A nanobody against a bacterial nucleotidyl transferase domain

A tryptophan on a helix is the landmark of this binding site, with a leucine and an isoleucine beside it and a group of charged residues nearby. The target is a bacterial polymerase nucleotidyl transferase domain-containing protein, possibly just one domain of it, and the binder is a nanobody. All structures and outcomes here are computed predictions, and real binding may differ.

Target sequence: MTTISPKVEVSRDEIAAFCQRWQITEFALFGSILRDDFRPDSDVDVLVSFAPEAKWSLWDIIKMKEELKTKFSREVDFVEKECLRNPFRRYEILSTKQVIYAAQ

Starting nanobody: QVQLVESGGGLVQAGGSLRLSCAASGSIAGAKFIGWYRQAPGKQRELVAAILGDGRIAYADSVKGRFTLSRDNAKNTVYLQMNSLKPEDTAVYYCNVRLRREYWGQGTQVTVSS

Here is the predicted structure of the unmutated complex.
């Protein structure tokens, strides 16, 4: 079992299956999970990109967050790459992210 | 520390209405997520309605058009108006508020008789 981070008990296979079900083409970690200040009660920050044909409703996004919350046993801040419009936040996230899953 | 207290549950005939309230002991204005969950005996707890941090509201398909979620930040209270109730809506209903921490109420029983 290969985990996505030593700080959580979530496997790469679990994330790959999740991404395939939800038509996610890229799944990356960012934020405190990648740093030494990650706490047991810290949120997990995830960045996702969807396939162009994906047409997910707001309810579907909430369901994705709830699935991830269960897998990570903590809150998940779910950010869509296409929705990052602030150039400073976008640059910080994209330059510091760790890609976990990328579709071929 | 925030405490959540649900009220408004009870016994109602099918087709009837109930309004659930969730009173918070502190401010909920900054909440990232406010939701109502329900759990029927022997089943998993399921989300039925939610308000996101940006104010958007979403509903499960099973309750859409029948349930209305609202909030009153001045009163630190969240409401779930439940109309056209069905026996399958019978469950314990829980209020969930996510600030820096996640808070749950004790639950309120809703029983819908045929």
């Amino acid at each position: 079992m290969t985990t996505i981070s030593p700080k959580v008990e979530v496997s790469r296979d679990e994330i790959a299956a999740f991404c395939q079900r939800w038509q996610i083409t890229e799944f990356a970690l960012f934020g405190s999970i990648l740093r030494d200040d990650f706490r047991p009660d810290s949120d997990v920050d995830v960045l996702v990109s969807f396939a162009p044909e994906a047409k997910w409703s707001l309810w579907d996004i909430i369901k994705m967050k709830e699935e991830l919350k269960t897998k990570f046993s903590r809150e998940v801040d779910f950010v869509e790459k296409e929705c990052l419009r602030n150039p400073f936040r976008r640059y910080e996230i994209l330059s510091t992210k760790q890609v976990i899953y990328a579709a071929q | 520390q925030v405490q959540l207290v649900e009220s408004g549950g009870g016994l109602v005939q099918a087709g009837g209405s109930l309004r659930l309230s969730c009173a918070a002991s502190g401010s909920i204005a900054g909440a990232k997520f406010i939701g109502w969950y329900r759990q029927a005996p022997g089943k998993q707890r399921e989300l039925v309605a939610a308000i996101l941090g940006d104010g958007r509201i979403a509903y499960a398909d099973s309750v859409k058009g029948r349930f209305t979620l609202s909030r009153d930040n001045a009163k630190n209270t969240v409401y779930l108006q439940m109309n056209s109730l069905k026996p399958e809506d019978t469950a314990v209903y829980y209020c969930n508020v996510r600030l820096r921490r996640e808070y749950w109420g004790q639950g309120t029983q809703v029983t819908v008789s045929s």

Numbering is sequential along each chain, with no antibody scheme. The target presents Leu58, Trp59, Ile62, Glu66 and Lys69 on helices, and Asp43 and Glu75 on loops. The nanobody covers the hydrophobic part with Leu47 and Ala60 from its framework and Leu52, Arg56 and Ala58 from CDR2, its second binding loop. Framework Tyr37, CDR1 Lys32, and CDR3 Arg98 and Glu102 meet the charged part. Every substitution is in the nanobody and is made on the current lead, initially the starting design.

Mutant 1. The way I see it, A58R with Y59W and R98Y is a large predicted loss for binding. In the lead, Ala58 rests against the target's Leu58 and Trp59, the nanobody's Tyr59 grazes that tryptophan, and Arg98 forms salt bridges with the target's Glu66 and Glu75. The mutant has no reliable pose, so its contacts are unknown. Tyrosine cannot make those bridges, and arginine may crowd position 58.

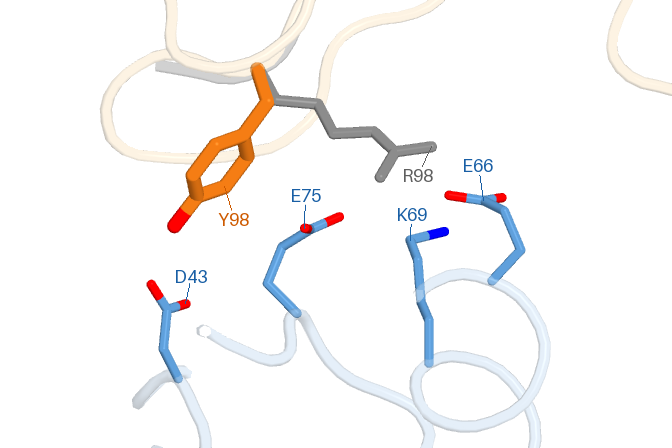
R98Y laid onto the lead's pose near target Asp43, Glu66, Lys69 and Glu75, with the old side chain gray, the new one orange and target residues blue. Here and below, any dashes link polar atoms that lie close in one sampled model; the description keeps to bonds found in a majority of the models.

Mutant 2. Modelling A50F, R98W and E102W against the target places them far below the current lead. Ala50, in CDR2, only brushes the target's Ile62, while Glu102 pairs with the target's Lys69. No dependable complex emerges. Two tryptophans add bulk but remove both CDR3 charges that form salt bridges, probably a poor trade on so polar a surface.

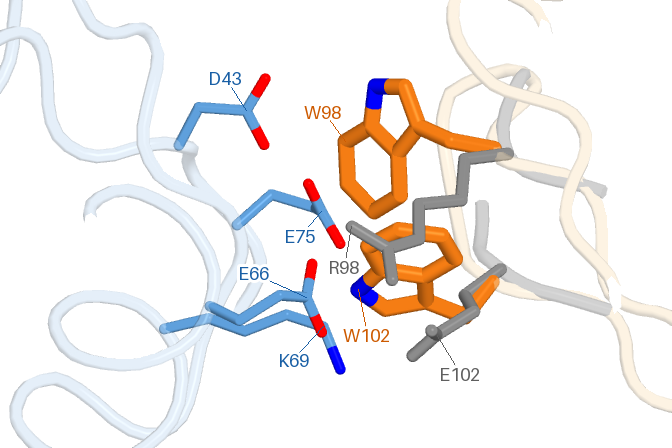
R98W and E102W overlaid on the lead's pose beside target Glu66, Lys69 and Glu75.

Mutant 3. With K32N and R98N, predicted engagement with the target fades sharply. The lead's Lys32 bridges to the target's Asp43, and Arg98 to the two glutamates. Asparagine can hydrogen-bond but is short and neutral, and the mutant's placement is uncertain. I infer that polarity alone may not satisfy these acids.

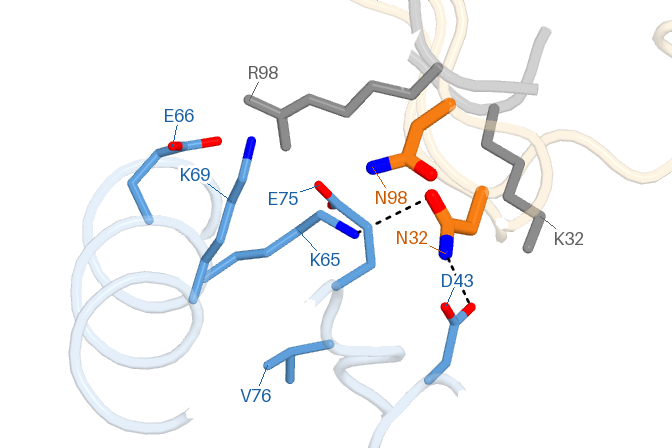
K32N and R98N with target Asp43, Glu66, Lys69 and Glu75.

Mutant 4. For K32W with Y59A, the computed binding outlook is strongly negative. Tryptophan removes the charge facing the target's Asp43, and alanine removes a ring that only skims the target's Trp59. The lost salt bridge is the likelier cause, but with two changes and no trustworthy pose, that remains an inference.

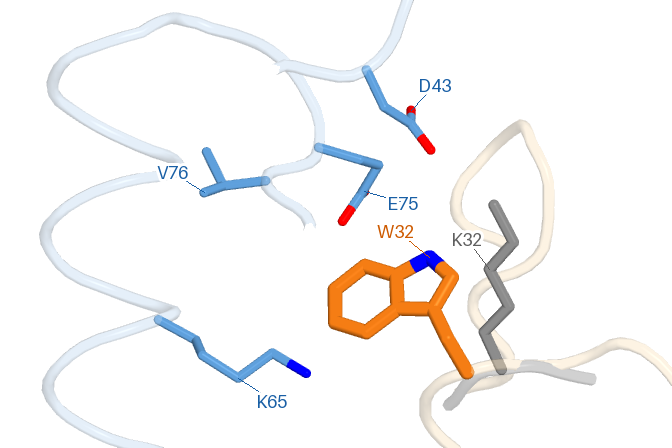
K32W near target Asp43, Lys65 and Glu75.

Mutant 5. Given L52F, R56N and E102Q, the nanobody is expected to bind much less strongly. Leu52 lies against the target's Leu58 and Ile62, and Arg56 also leans on Leu58. Phenylalanine may be too bulky, asparagine offers less packing surface, and glutamine keeps the shape of Glu102 without its charge toward the target's Lys69. The model cannot place the mutant convincingly.

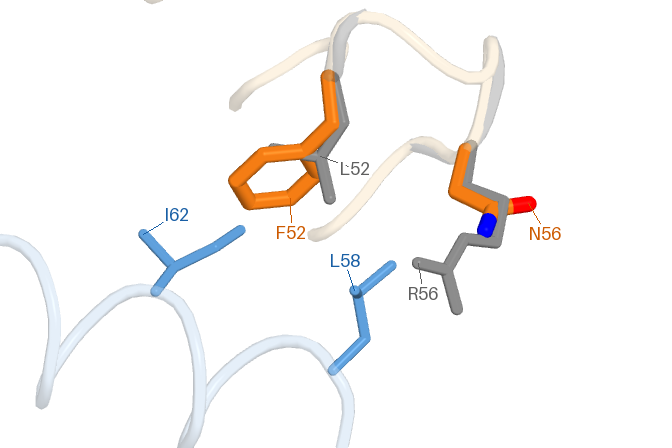
L52F and R56N superimposed on the lead's pose by target Leu58 and Ile62.

Mutant 6. As I read the prediction, K32R with I57V and A58E is a large loss for binding. Arginine preserves the charge that faces the target's Asp43, and Ile57 in CDR2 hardly reaches the target's Leu58. The harshest change is glutamate at 58, which would put a charge against the target's nonpolar Leu58 and Trp59. No firm pose is available to check this.

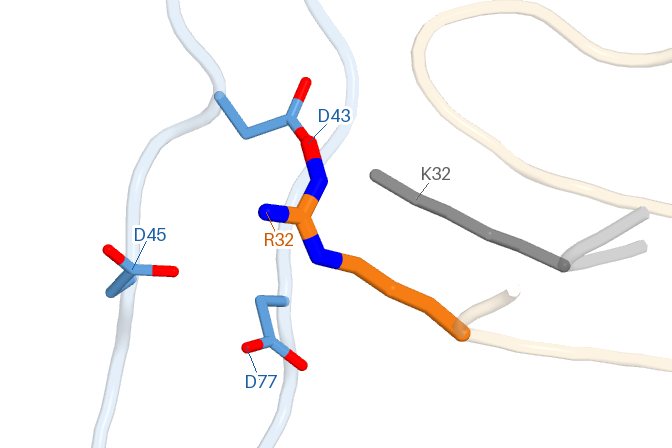
K32R with target Asp43, Asp45 and Asp77.

Mutant 7. The model places F33R with Y59L and R98Y well below the current lead. Phe33, in CDR1, lightly touches the target's Ile62 and Glu66, and the nanobody's Tyr59 is similarly peripheral. The docking becomes uncertain. A new arginine at 33 apparently does not make up for losing the one at 98, though the other changes may do harm of their own.

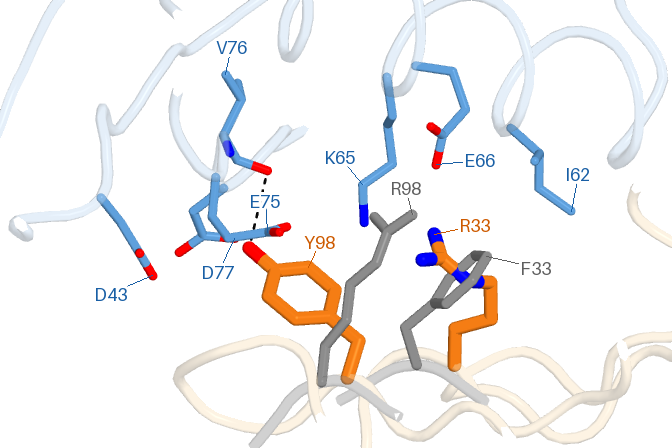
F33R and R98Y among target Ile62, Glu66 and Glu75.

Mutant 8. With G30N, A58G and E102S, modelled engagement fades, though less steeply than in the earlier mutants. Gly30 in CDR1 has no lasting contact with the target. Glycine at 58 removes the methyl group that meets the target's Leu58 and Trp59, and serine gives up the salt bridge to its Lys69. Either could matter, and the pose is unresolved.

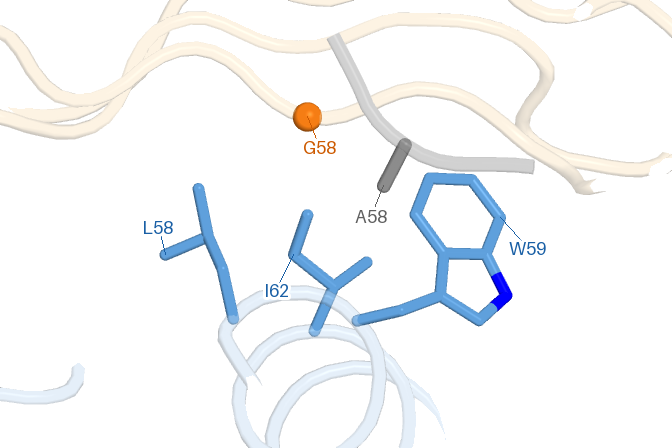
A58G beside target Leu58, Trp59 and Ile62.

Mutant 9. The predicted binding outlook for L52Q with R98K is strongly negative, and the model finds no secure fit. Glutamine brings a polar amide to the target's Leu58 and Ile62. Lysine keeps the charge at 98 but lacks arginine's broad guanidinium group, which may be needed to span the target's Glu66 and Glu75. The two effects cannot be separated here.

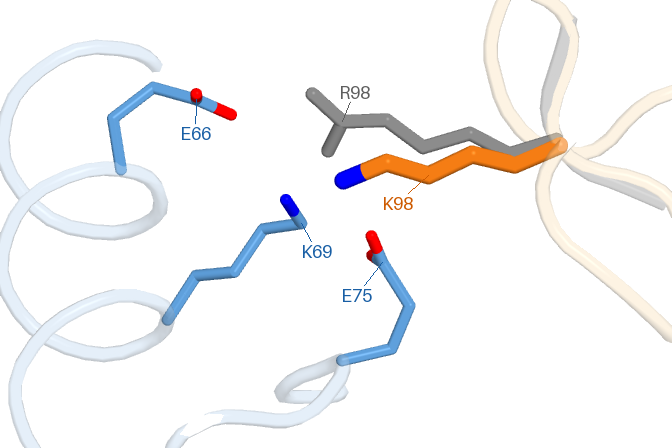
R98K laid onto the lead's pose near target Glu66, Lys69 and Glu75.

Mutant 10. Given K32R and Y59H, the nanobody is expected to bind more strongly. Arg32 keeps the salt bridge to the target's Asp43 and now also lies against its Glu75, while His59 grazes the target's Trp59 as tyrosine did. Arginine's longer reach is a plausible explanation, although histidine may contribute. K32R also appears in mutant 6, which suggests that its companions cause the loss there. This mutant becomes the current lead.

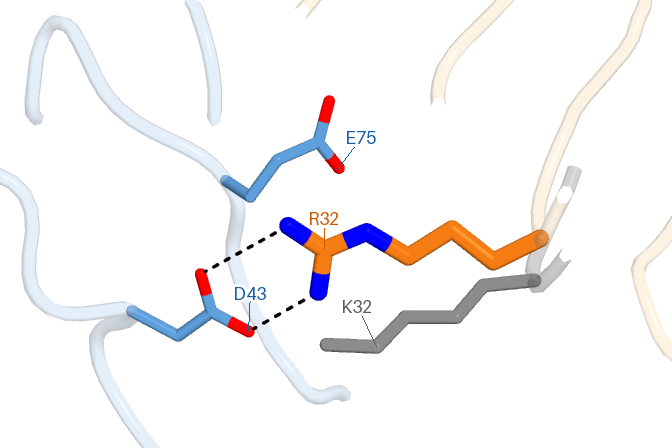
K32R with target Asp43 and Glu75.

Mutant 11. To my eye, R56L with A58L and E102F is a major predicted loss for binding. Leucines might seem natural against the target's Leu58 and Trp59, but Arg56 and Ala58 already pack there, and there may be no spare room at 58. Phenylalanine also removes the charge paired with the target's Lys69. The resulting arrangement is too uncertain to read.

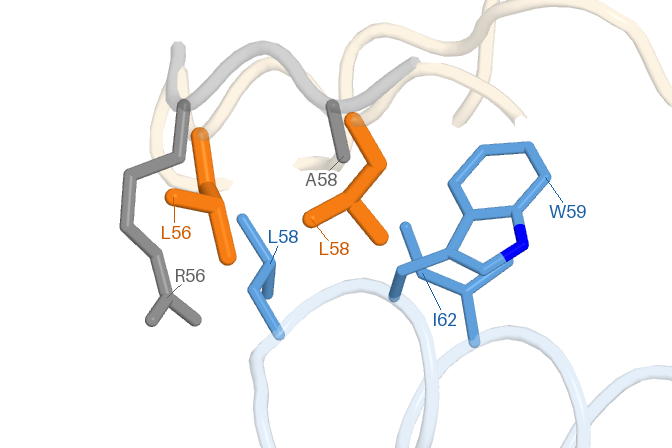
R56L and A58L overlaid on the lead's pose by target Leu58, Trp59 and Ile62.

Mutant 12. Modelling R32K, F33G and I57L puts them far below the current lead, without a credible pose. Returning to lysine probably gives up the contact with the target's Glu75, but the starting design docks with lysine, so I suspect more is involved. Phe33 and Ile57 touch the target only lightly. Replacing the ring with flexible glycine might unsettle CDR1.

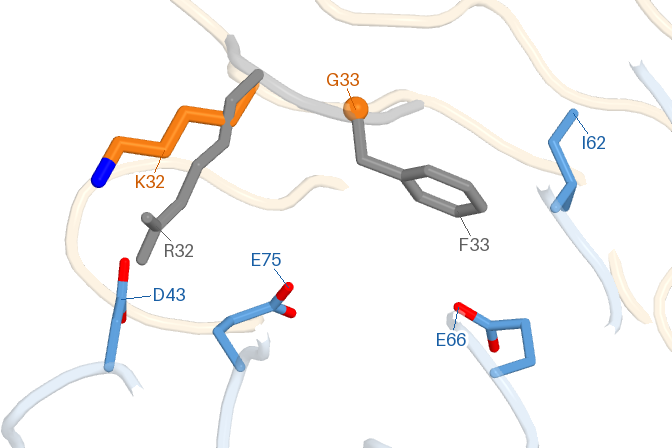
R32K and F33G set onto the lead's pose near target Asp43, Ile62, Glu66 and Glu75.

Mutant 13. With R32Q and A58V, computed engagement drops steeply. Glutamine cannot keep Arg32's salt bridge to the target's Asp43, and branched valine needs more space than alanine against the target's Leu58 and Trp59. With no well-defined complex, either or both could be responsible.

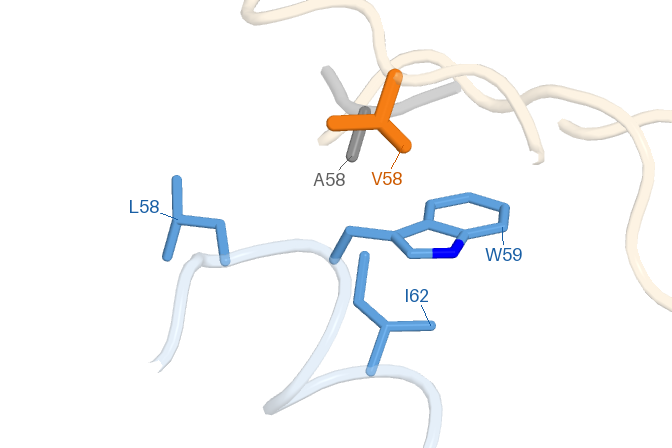
A58V next to target Leu58, Trp59 and Ile62.

Mutant 14. For A50M with I57V, the modelled binding outlook is strongly negative. Ala50 just brushes the target's Trp59 and Ile62, and Ile57 its Leu58, so the old contacts do little to explain why a reliable pose disappears. Perhaps position 50 has no room for methionine, which would also fit the phenylalanine in mutant 2.

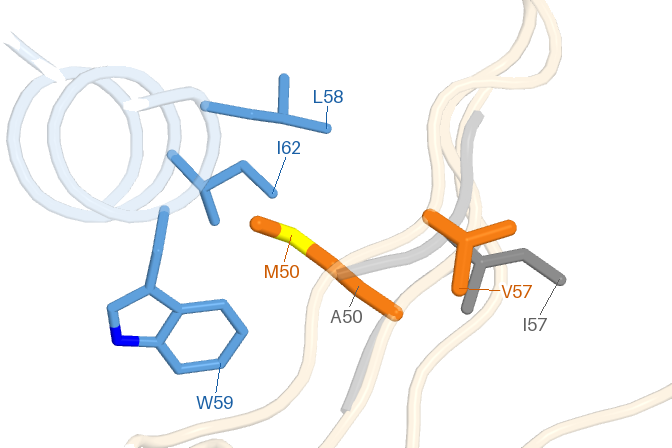
A50M and I57V laid onto the lead's pose near target Leu58, Trp59 and Ile62.

Mutant 15. Given L52V, I57T and R101N, the nanobody is predicted to bind more strongly. Val52 still packs against the target's Ile62 but no longer against its Leu58. Thr57 skims that leucine as isoleucine did, and CDR3 position 101 has no persistent contact before or after. These contacts do not explain the gain, and no single substitution can take the credit. All three carry forward into the current lead.

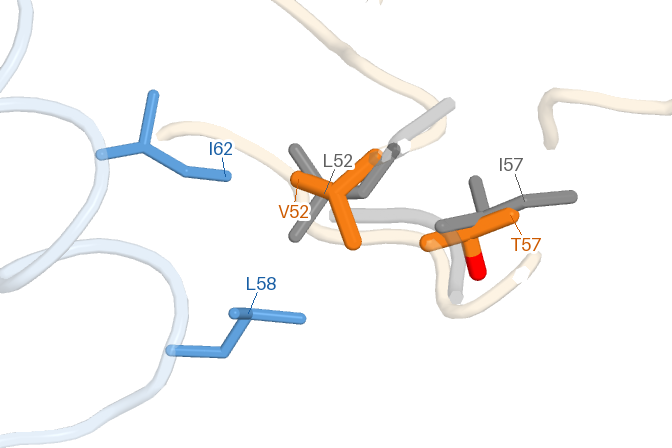
L52V and I57T beside target Leu58 and Ile62.

Mutant 16. The way I read the model, A58G with R98E is a large loss for binding. Glutamate puts a negative charge where Arg98 bridges the target's Glu66 and Glu75. It might attract the neighbouring target Lys69, but repulsion from the acids probably dominates. Glycine also removes packing against the target's Leu58 and Trp59, and the mutant cannot be placed with confidence.

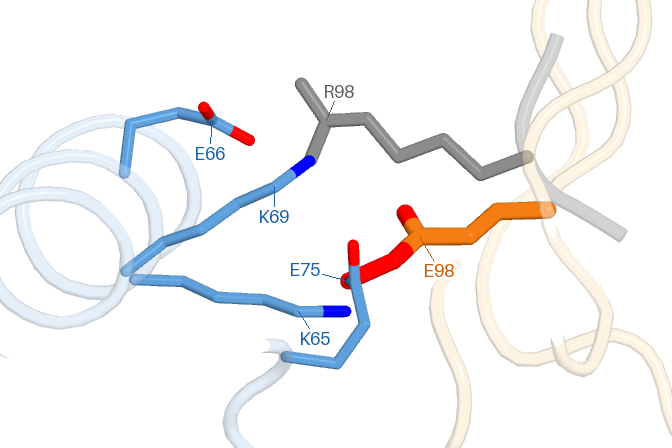
R98E with target Glu66, Lys69 and Glu75.

Mutant 17. The prediction places T57M with A58Y and E102Y far below the current lead. Thr57 has only a glancing contact with the target's Leu58. One tyrosine may crowd that leucine and the target's Trp59, while the other gives up the salt bridge to its Lys69. No convincing pose results.

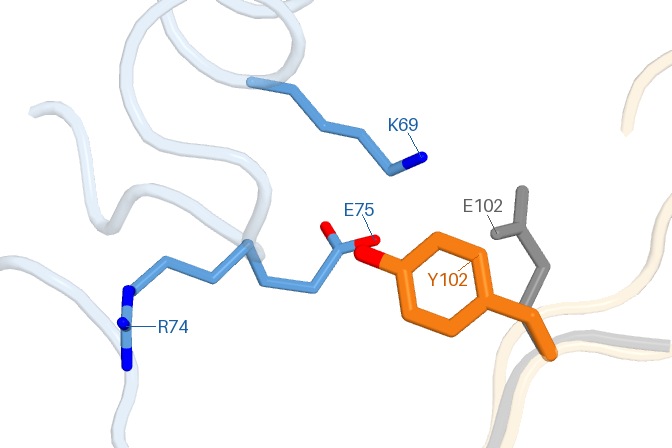
E102Y overlaid on the lead's pose near target Lys69, Arg74 and Glu75.

The best design overall is mutant 15, carrying K32R, L52V, I57T, Y59H and R101N. It is predicted to bind far better than the starting nanobody, with moderate confidence in its interface.

Final nanobody: QVQLVESGGGLVQAGGSLRLSCAASGSIAGARFIGWYRQAPGKQRELVAAIVGDGRTAHADSVKGRFTLSRDNAKNTVYLQMNSLKPEDTAVYYCNVRLRNEYWGQGTQVTVSS

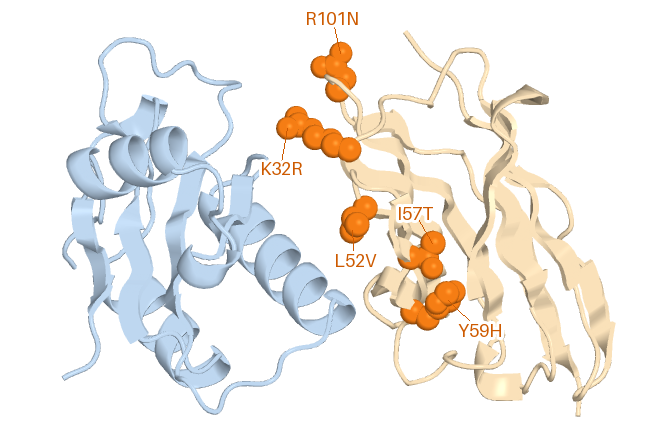
The final complex, with the target pale blue, the nanobody pale orange and side chains that differ from the start as orange spheres.

On the charged side of this target, the predictions favor long, oppositely charged partners. The nanobody's Arg32 bridges to Asp43 and rests on Glu75, its Arg98 bridges Glu66 and Glu75 while packing against Lys69, and its Glu102 pairs with Lys69. Like charges sit close together here, but every mutant that replaces Arg98 or Glu102 fares worse. The nanobody's Tyr37, never varied, adds a hydrogen bond to Glu66.

On the hydrophobic side, they favor compact nonpolar packing: the nanobody's Ala58 against the target's Leu58 and Trp59, Val52 against Ile62, Arg56 along Leu58, and the unvaried Leu47 and Ala60 against Trp59. Nanobody positions 57 and 59 are peripheral and accept threonine and histidine.

Since every mutant combines substitutions, each positional lesson is an inference. Taken together, the predictions argue against removing or reversing the paired charges, enlarging the nanobody's Ala50, putting a bulky or polar side chain at its position 52, or replacing its Ala58 with anything larger, smaller or charged.